Mutations in an antibody Fv directed at copper-exporting P-type ATPase A

The binder, an antibody Fv, covers a surface of bacterial copper-exporting P-type ATPase A made up of a loop of glycine, methionine and cysteine, the helix that follows it, and neighbouring strands with a short helical turn. Charged and polar side chains surround the loop.

Target sequence: MTTYRINGMGCEGCASTVKERLSKVEGVKEVAVDFAGSKATIEMTKEVPLSALQKALEGTSYSITK

Starting binder: VH: QVQLVQSGAEVKKPGASVKVSCKASGYTFEDGAINWMRQAPGQGLEWMGWIDPGNGQTTYADKFQGRVTFTLDTSISTAYMELSRLRSDDTAVYYCARLGADEEVPAYYYWGQGTLVTVSS VL: DVVMTQSPLSLPVTLGQPASISCRSSQSLVDSDGTNFLHWYLQKPGQSPQLLIYLASNRASGVPDRFSGSGSGTDFTLKISRVEAEDVGVYYCMQAHQEPLTFGQGTKLEIK

The two are predicted to dock like this:
């Protein structure tokens, strides 16, 4: 389980979008988004580079950092 | 034990600026966006935007873009809202709030007590 | 912007009787998991708004069980099974599905 910072979430529905996009990344098993804390905790079945997670959020106003 | 305590009431003339403070306690300041709302006398609530204390990122509602600025002083766990070029229709109670709920973390909806800003000539 | 429409705007009620407040949104507030991003607040006279119901149907901590929320998508209802004097104030629905966060106009509940 790895915790990342999620930038740009201004609403609970925004967090739902982030969760959906990150969940589609290969190697991601589960995503829990903490909207109030601006964080996501990601369970992975294999090592997933940050760049793959960043790519999943392209075209949105959201970004992911470590 | 979470508290948001705001600065006191202010009276301003049109064209001036006002800066309202919001001091947070009872949680890690960097772990949660501070939202700003206002409520004109006898009217409903209006969202002005938010600031992320963790990185300083801001989002402003379109209506206030260009007139409002959110800032922080993390050393004293305090957020600020500054509204410039005040007009009489900016007379309102201004609130800071920590908003957010999900099914895993019960709602931590804490509002400051409100700050009345009166704009009159 | 998502427009939130409440009805009624004024709700005189007799103590002990039920009350019902409707909130409608101009766009759907439900996500693919079935979660509805709609909250209800009560603003008692002279106070800040306080959360009653979150995510359409969950009571906030300390809120009596005579308050319940229901609905999905665009139509939501707040119900009070038996109104008490302490329930006086203005009730707001708020959507948190998308920015800007928007509120209904408010429903003023009064004892008649």
């Amino acid at each position: 389980m790895t915790t990342y910072r999620i930038n740009g979430m201004g609403c609970e529905g925004c967090a739902s979008t982030v969760k959906e996009r990150l969940s589609k990344v290969e190697g991601v098993k589960e995503v829990a988004v903490d909207f109030a804390g601006s964080k996501a905790t990601i369970e992975m079945t294999k090592e997933v580079p940050l760049s793959a997670l960043q790519k999943a959020l392209e075209g949105t106003s959201y970004s992911i950092t470590k | 034990q979470v508290q948001l305590v705001q600065s006191g009431a202010e009276v301003k003339k049109p064209g001036a600026s006002v800066k309202v403070s919001c001091k947070a306690s009872g949680y890690t300041f960097e772990d949660g966006a501070i939202n700003w709302m206002r409520q004109a006398p006898g009217q409903g609530l209006e969202w002005m935007g938010w600031i992320d204390p963790g990185n300083g990122q801001t989002t402003y509602a379109d209506k206030f873009q260009g007139r409002v600025t959110f800032t922080l002083d993390t050393s004293i766990s305090t957020a600020y809202m500054e509204l410039s070029r005040l007009r009489s229709d900016d007379t309102a109670v201004y609130y800071c709030a920590r908003l957010g709920a999900d099914e895993e973390v019960p709602a931590y909806y804490y509002w400051g007590q409100g700050t009345l800003v009166t704009v009159s000539s | 912007d998502v427009v939130m429409t409440q009805s009624p705007l004024s709700l005189p009620v007799t103590l002990g009787q039920p009350a019902s407040i409707s909130c409608r949104s101009s766009q759907s507030l439900v996500d693919s998991d079935g979660t509805n991003f709609l909250h209800w607040y009560l603003q008692k006279p002279g106070q800040s708004p306080q959360l009653l119901i979150y995510l359409a149907s969950n009571r906030a901590s300390g809120v009596p069980d005579r308050f319940s929320g229901s609905g999905s998508g665009t139509d939501f209802t707040l119900k009070i099974s038996r109104v008490e004097a302490e329930d006086v104030g203005v009730y707001y629905c708020m959507q948190a599905h998308q920015e800007p966060l928007t509120f209904g106009q408010g429903t003023k509940l009064e004892i008649k």

The structures and outcomes described here are computed predictions, and no binding was measured. Residues are numbered sequentially along each chain, without an antibody numbering scheme.

At the start, target Glu12 hydrogen-bonds to heavy-chain Tyr109, light-chain His39 and the backbone of heavy-chain Ala101. Heavy-chain Asp31 and Asp52 form salt bridges with target Lys39 and Arg5, respectively. Each design is made from, and compared with, the best so far, called the parent.

With heavy-chain Trp50 to Val in CDR-H2, the binder is predicted to bind about as tightly as the parent. Tryptophan lies across target Gly8, Met9 and Gly10, whereas valine reaches only Gly10. Heavy-chain Gln57 moves its hydrogen bond from the backbone of target Gly8 to that of Ser61. The large ring seems dispensable, but the mutation is not kept.

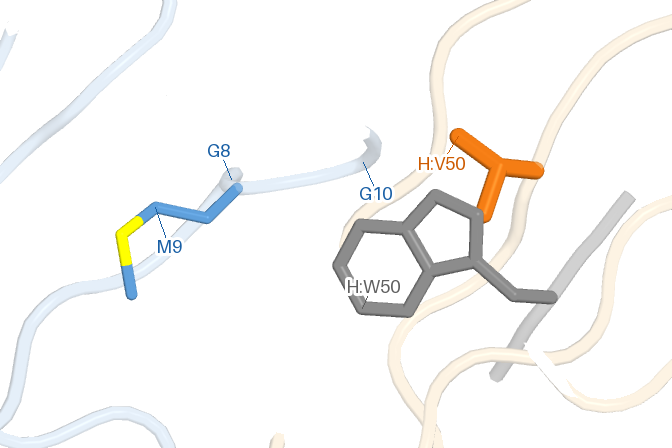
Heavy-chain Trp50 to Val beside target Gly8, Met9 and Gly10, with the old side chain gray, the new one orange and target residues blue. In every panel, a dashed line is a polar contact in that particular model; the discussion ignores those that don't recur across predictions.

With heavy-chain Gly100 to Leu in CDR-H3 and light-chain Gln98 to Tyr in CDR-L3 in place, the binder is expected to underperform the parent. The glycine grazes target Glu12 and Phe35, and the glutamine grazes Cys11. The variant cannot be placed reliably on the target, perhaps because of added bulk at either site, and is set aside.

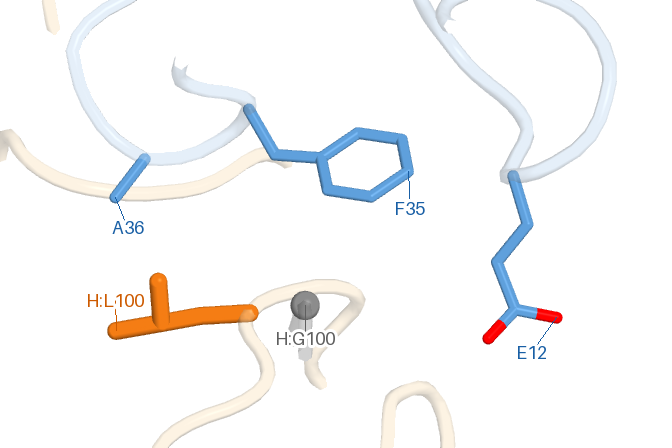
Heavy-chain Gly100 to Leu, with target Glu12, Phe35 and Ala36.

The model suggests that light-chain Ala96 to Asp and Leu101 to Glu, both in CDR-L3, leave affinity far lower than before. The alanine rests against target Glu12 and makes backbone hydrogen bonds with Glu12 and Gly13, while the leucine brushes Gly10 and Cys11. No dependable complex emerges for the variant. New carboxylates near target Glu12 may be repelled, although the two mutations cannot be separated. Neither is retained.

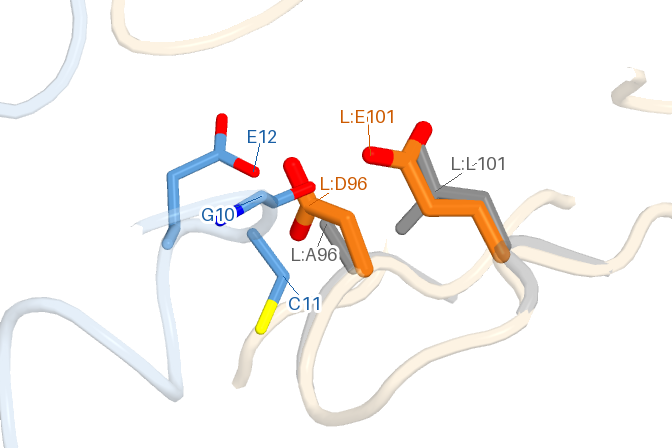
Light-chain Ala96 to Asp and Leu101 to Glu, laid onto the parent's pose beside target Gly10, Cys11 and Glu12.

Consider heavy-chain Ala101 to Phe in CDR-H3 with light-chain Leu101 to Arg. Relative to the parent, predicted affinity is greatly lowered. In the parent, the alanine's backbone bonds to target Glu12 and the leucine borders the target loop. The variant's placement is uncertain, so crowding or a buried charge can only be suspected. The parent stands.

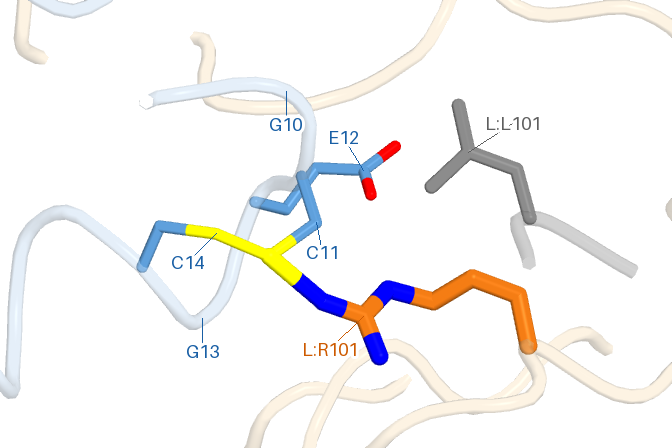
Light-chain Leu101 to Arg, with target Gly10 through Cys14.

Carrying light-chain Leu101 to Phe alone, the binder is severely impaired in modelled binding. Leucine's slight contact with target Gly10 and Cys11 gives way to a complex with no well-defined arrangement. Since phenylalanine is also hydrophobic, the likely difficulty is fitting a rigid ring beside the loop. Leucine stays.

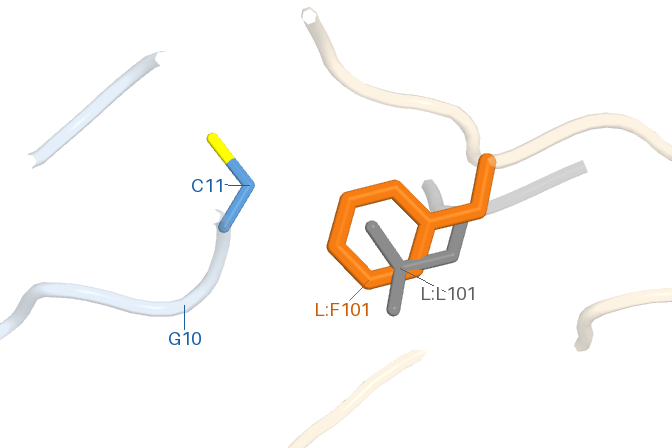
Light-chain Leu101 to Phe, with target Gly10 and Cys11.

Predicted affinity for the design with heavy-chain Asp102 to Asn, in CDR-H3, goes up sharply. The aspartate sits close to the like charge of target Asp34. Asparagine instead hydrogen-bonds to Asp34 and packs against it and Ala36, so a neutral amide of similar size plausibly turns repulsion into attraction. Light-chain His97 gains a backbone hydrogen bond with target Gly13, while heavy-chain Gln57 loses its bond to target Gly8. This design becomes the parent.

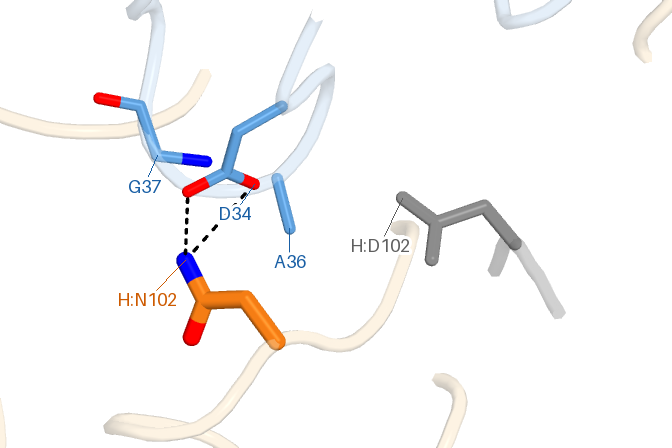
Heavy-chain Asp102 to Asn, with the old binder laid onto the new pose beside target Asp34, Ala36 and Gly37.

With heavy-chain Tyr109 to Phe in CDR-H3, the binder is predicted to bind far less tightly. Removing the hydroxyl removes its hydrogen bond to target Glu12, which the ring now scarcely reaches. Heavy-chain Asn102 also loses its bond to target Asp34 and its packing on Ala36. A backbone bond gained from heavy-chain Ala101 to target Glu12 apparently cannot compensate, and tyrosine is kept.

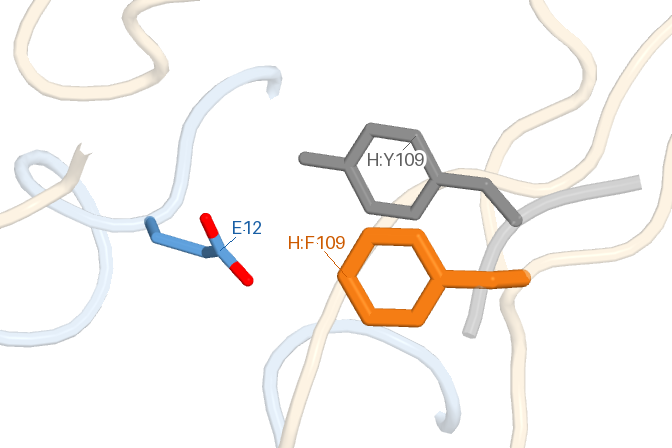
Heavy-chain Tyr109 to Phe, with target Glu12.

With heavy-chain Asn102 to Asp and, in CDR-L1, light-chain Asp33 to Glu in place, the binder is expected to fall far short of the parent. The longer glutamate turns a marginal contact with target Lys19 into a salt bridge, but the restored aspartate gives up target Asp34 and Ala36. Heavy-chain Asp31 also loses its salt bridge to target Lys39. The reversion is the likelier cause, given the earlier result at that position. Both mutations are dropped.

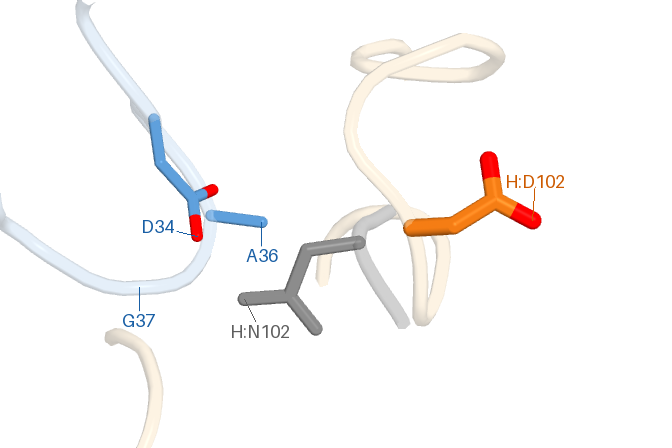
Heavy-chain Asn102 to Asp, with target Asp34, Ala36 and Gly37.

The model suggests that light-chain Leu101 to Tyr leaves affinity much lower than before. Leucine packs against target Cys11 in this parent, whereas the variant has no trustworthy docked structure. As with phenylalanine, the space seems unsuited to an aromatic ring, and the parent is unchanged.

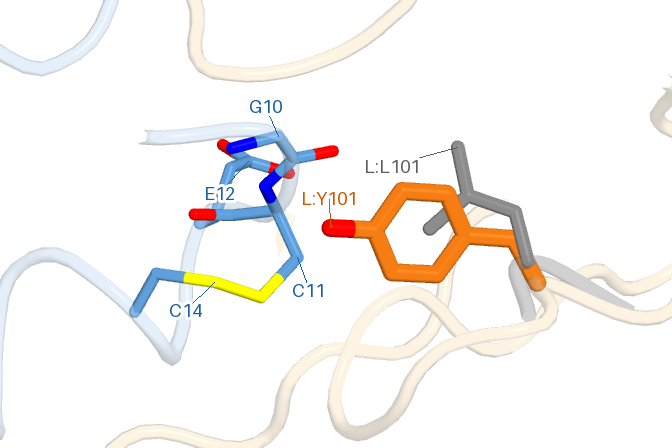
Light-chain Leu101 to Tyr, laid onto the parent's pose beside target Gly10, Cys11, Glu12 and Cys14.

Consider heavy-chain Ala33 to Leu in CDR-H1 with light-chain Asp33 to Glu. Relative to the parent, computed affinity is raised. Leucine lightly touches target Gly10 as well as Met9, which alanine already grazes. Glutamate again bridges to target Lys19, and light-chain Phe37 gains packing on target Ser16, although heavy-chain contacts with target Asn7, Ala36 and Gly37 are lost. Either mutation may supply the benefit, and both are carried forward.

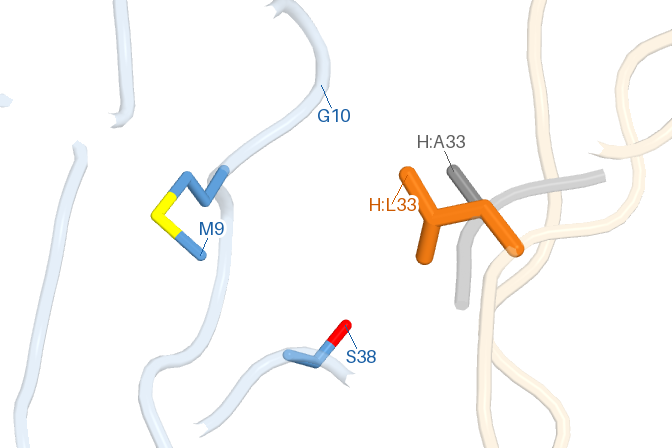
Heavy-chain Ala33 to Leu, with target Met9, Gly10 and Ser38.

Carrying light-chain Ala96 to His, the binder is essentially unchanged in predicted binding. Histidine preserves the backbone bonds with target Glu12 and Gly13, adds a hydrogen bond to Glu12, and extends the packing to Cys11 and Phe35. A larger residue evidently fits, but the cost of burying a polar ring may cancel the new contacts. Alanine remains.

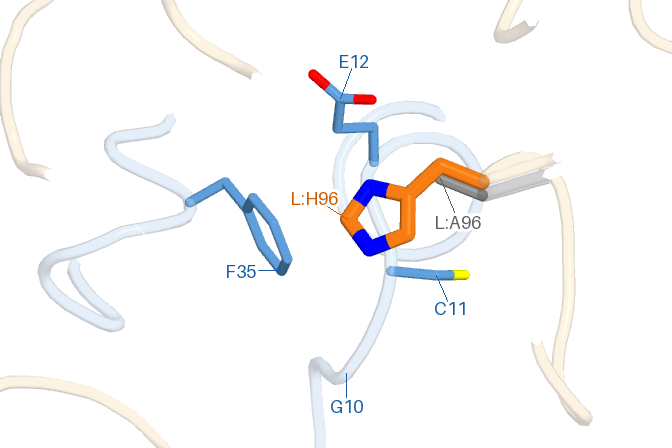
Light-chain Ala96 to His, with target Gly10, Cys11, Glu12 and Phe35.

Predicted affinity for the design with heavy-chain Tyr108 to Lys, in CDR-H3, goes up. Neither residue contacts the target consistently, so direct contacts do not explain the result. Elsewhere, heavy-chain Arg98 regains a hydrogen bond to the backbone of target Ala36, and heavy-chain Asn102 regains bonding and packing with target Asp34. Light-chain Ser32 and Glu33 release target Glu20 and Lys19. The lysine may act by shifting CDR-H3, and it joins the parent.

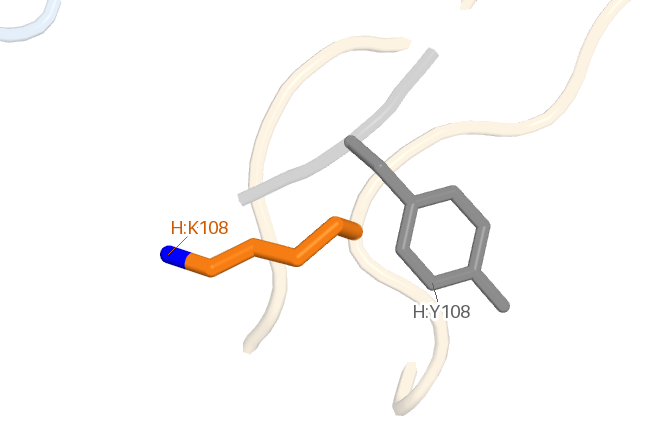
Heavy-chain Tyr108 to Lys, with no target residue near enough to be drawn.

With heavy-chain Asp52 to Gln in CDR-H2 and Arg98 to Ile in CDR-H3, the binder is predicted to bind much less tightly. Glutamine trades the salt bridge with target Arg5 for a hydrogen bond to the backbone of Ala36, while isoleucine loses the arginine's bond to that backbone. Packing on target Phe35 passes from heavy-chain Leu99 to heavy-chain Leu33. Either lost polar contact could matter, and neither mutation is kept.

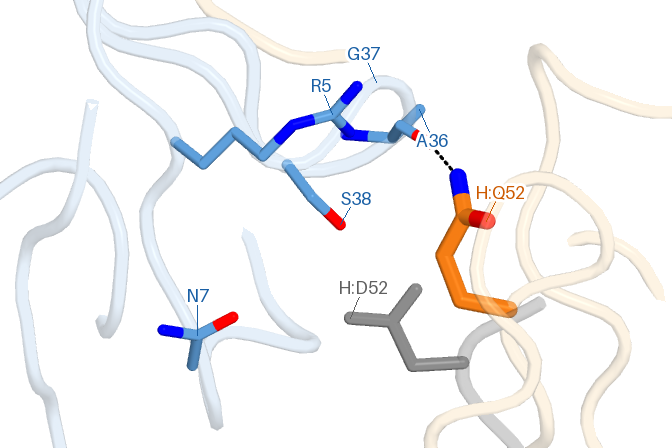
Heavy-chain Asp52 to Gln, with target Arg5, Asn7, Ala36, Gly37 and Ser38.

With heavy-chain Glu30 to Arg in CDR-H1 and light-chain Glu99 to Asp in CDR-L3 in place, the binder is expected to underperform the parent by a wide margin. Arginine keeps the backbone hydrogen bond to target Arg5 but brings a positive charge beside it. The aspartate packs against target Gly10, where glutamate only skims the loop. Repulsion is a plausible cause, though untested on its own, and renewed light-chain contacts with target Lys19 and Glu20 do not rescue the design. The parent is retained.

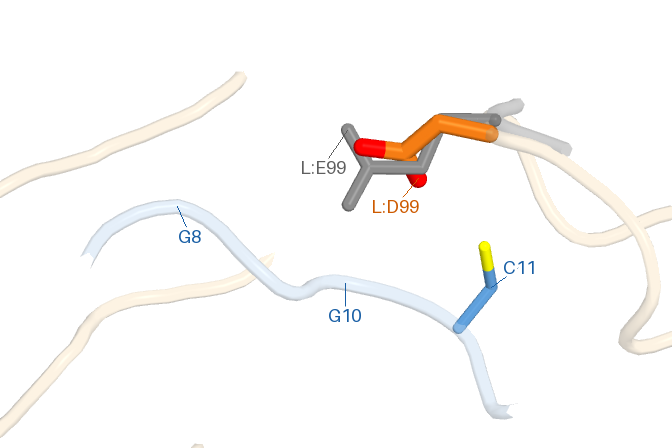
Light-chain Glu99 to Asp, with target Gly8, Gly10 and Cys11.

The model suggests that light-chain His97 to Phe, in CDR-L3, leaves affinity about where it was. Both rings make only glancing contact with target Cys11, Gly13 and Cys14, which may explain the indifference. Heavy-chain Asp31 gains a salt bridge to target Arg5 and light-chain Glu99 packs against target Gly10, without a clear net benefit. The mutation is not adopted.

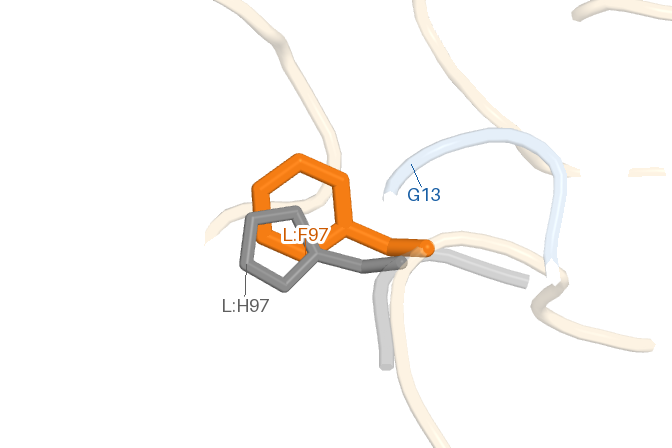
Light-chain His97 to Phe, with target Gly13.

The best design overall carries heavy-chain Ala33 to Leu, Asp102 to Asn and Tyr108 to Lys, together with light-chain Asp33 to Glu. It is predicted to bind far better than the starting binder, through a confidently modelled interface.

Final binder: VH: QVQLVQSGAEVKKPGASVKVSCKASGYTFEDGLINWMRQAPGQGLEWMGWIDPGNGQTTYADKFQGRVTFTLDTSISTAYMELSRLRSDDTAVYYCARLGANEEVPAKYYWGQGTLVTVSS VL: DVVMTQSPLSLPVTLGQPASISCRSSQSLVDSEGTNFLHWYLQKPGQSPQLLIYLASNRASGVPDRFSGSGSGTDFTLKISRVEAEDVGVYYCMQAHQEPLTFGQGTKLEIK

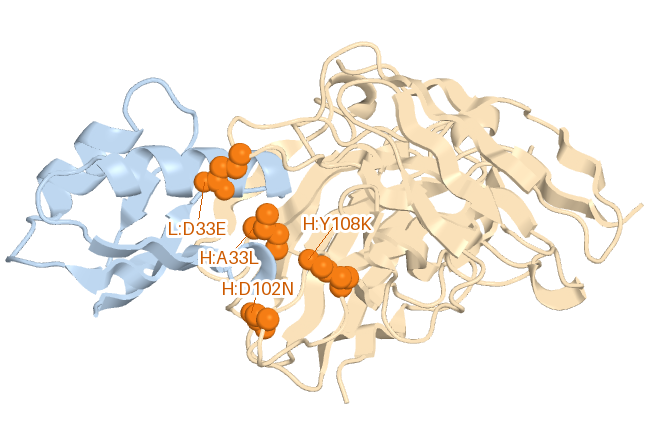
The whole final complex, with the target pale blue, the binder pale orange and side chains that differ from the start as orange spheres.

The predictions favor neutral hydrogen-bond donors facing the target's acids: heavy-chain Asn102 at target Asp34, and the hydroxyl of heavy-chain Tyr109 near target Glu12, although the latter bond is not evident in the final model. There, light-chain His39, Phe37 and Ala96 hold target Glu12, while heavy-chain Trp50 covers the loop and heavy-chain Leu99 meets target Phe35. The basic side of the target appears to suit acids, with heavy-chain Asp52 and Asp31 pairing with target Arg5 and Lys39, and heavy-chain Arg98 bonds to the backbone nearby. Lysine at heavy-chain 108 is also favored, as is the combination of heavy-chain Leu33 and light-chain Glu33. Heavy-chain 50 and light-chain 96 and 97 each tolerate a substitution without gain.

The predictions most clearly disfavor an acid at heavy-chain 102, loss of the hydroxyl at heavy-chain 109, and an aromatic ring in place of light-chain Leu101. Paired mutations suggest, less firmly, avoiding charge at light-chain 101, an acid at light-chain 96, bulk at heavy-chain 100 and 101, and a positive charge beside target Arg5.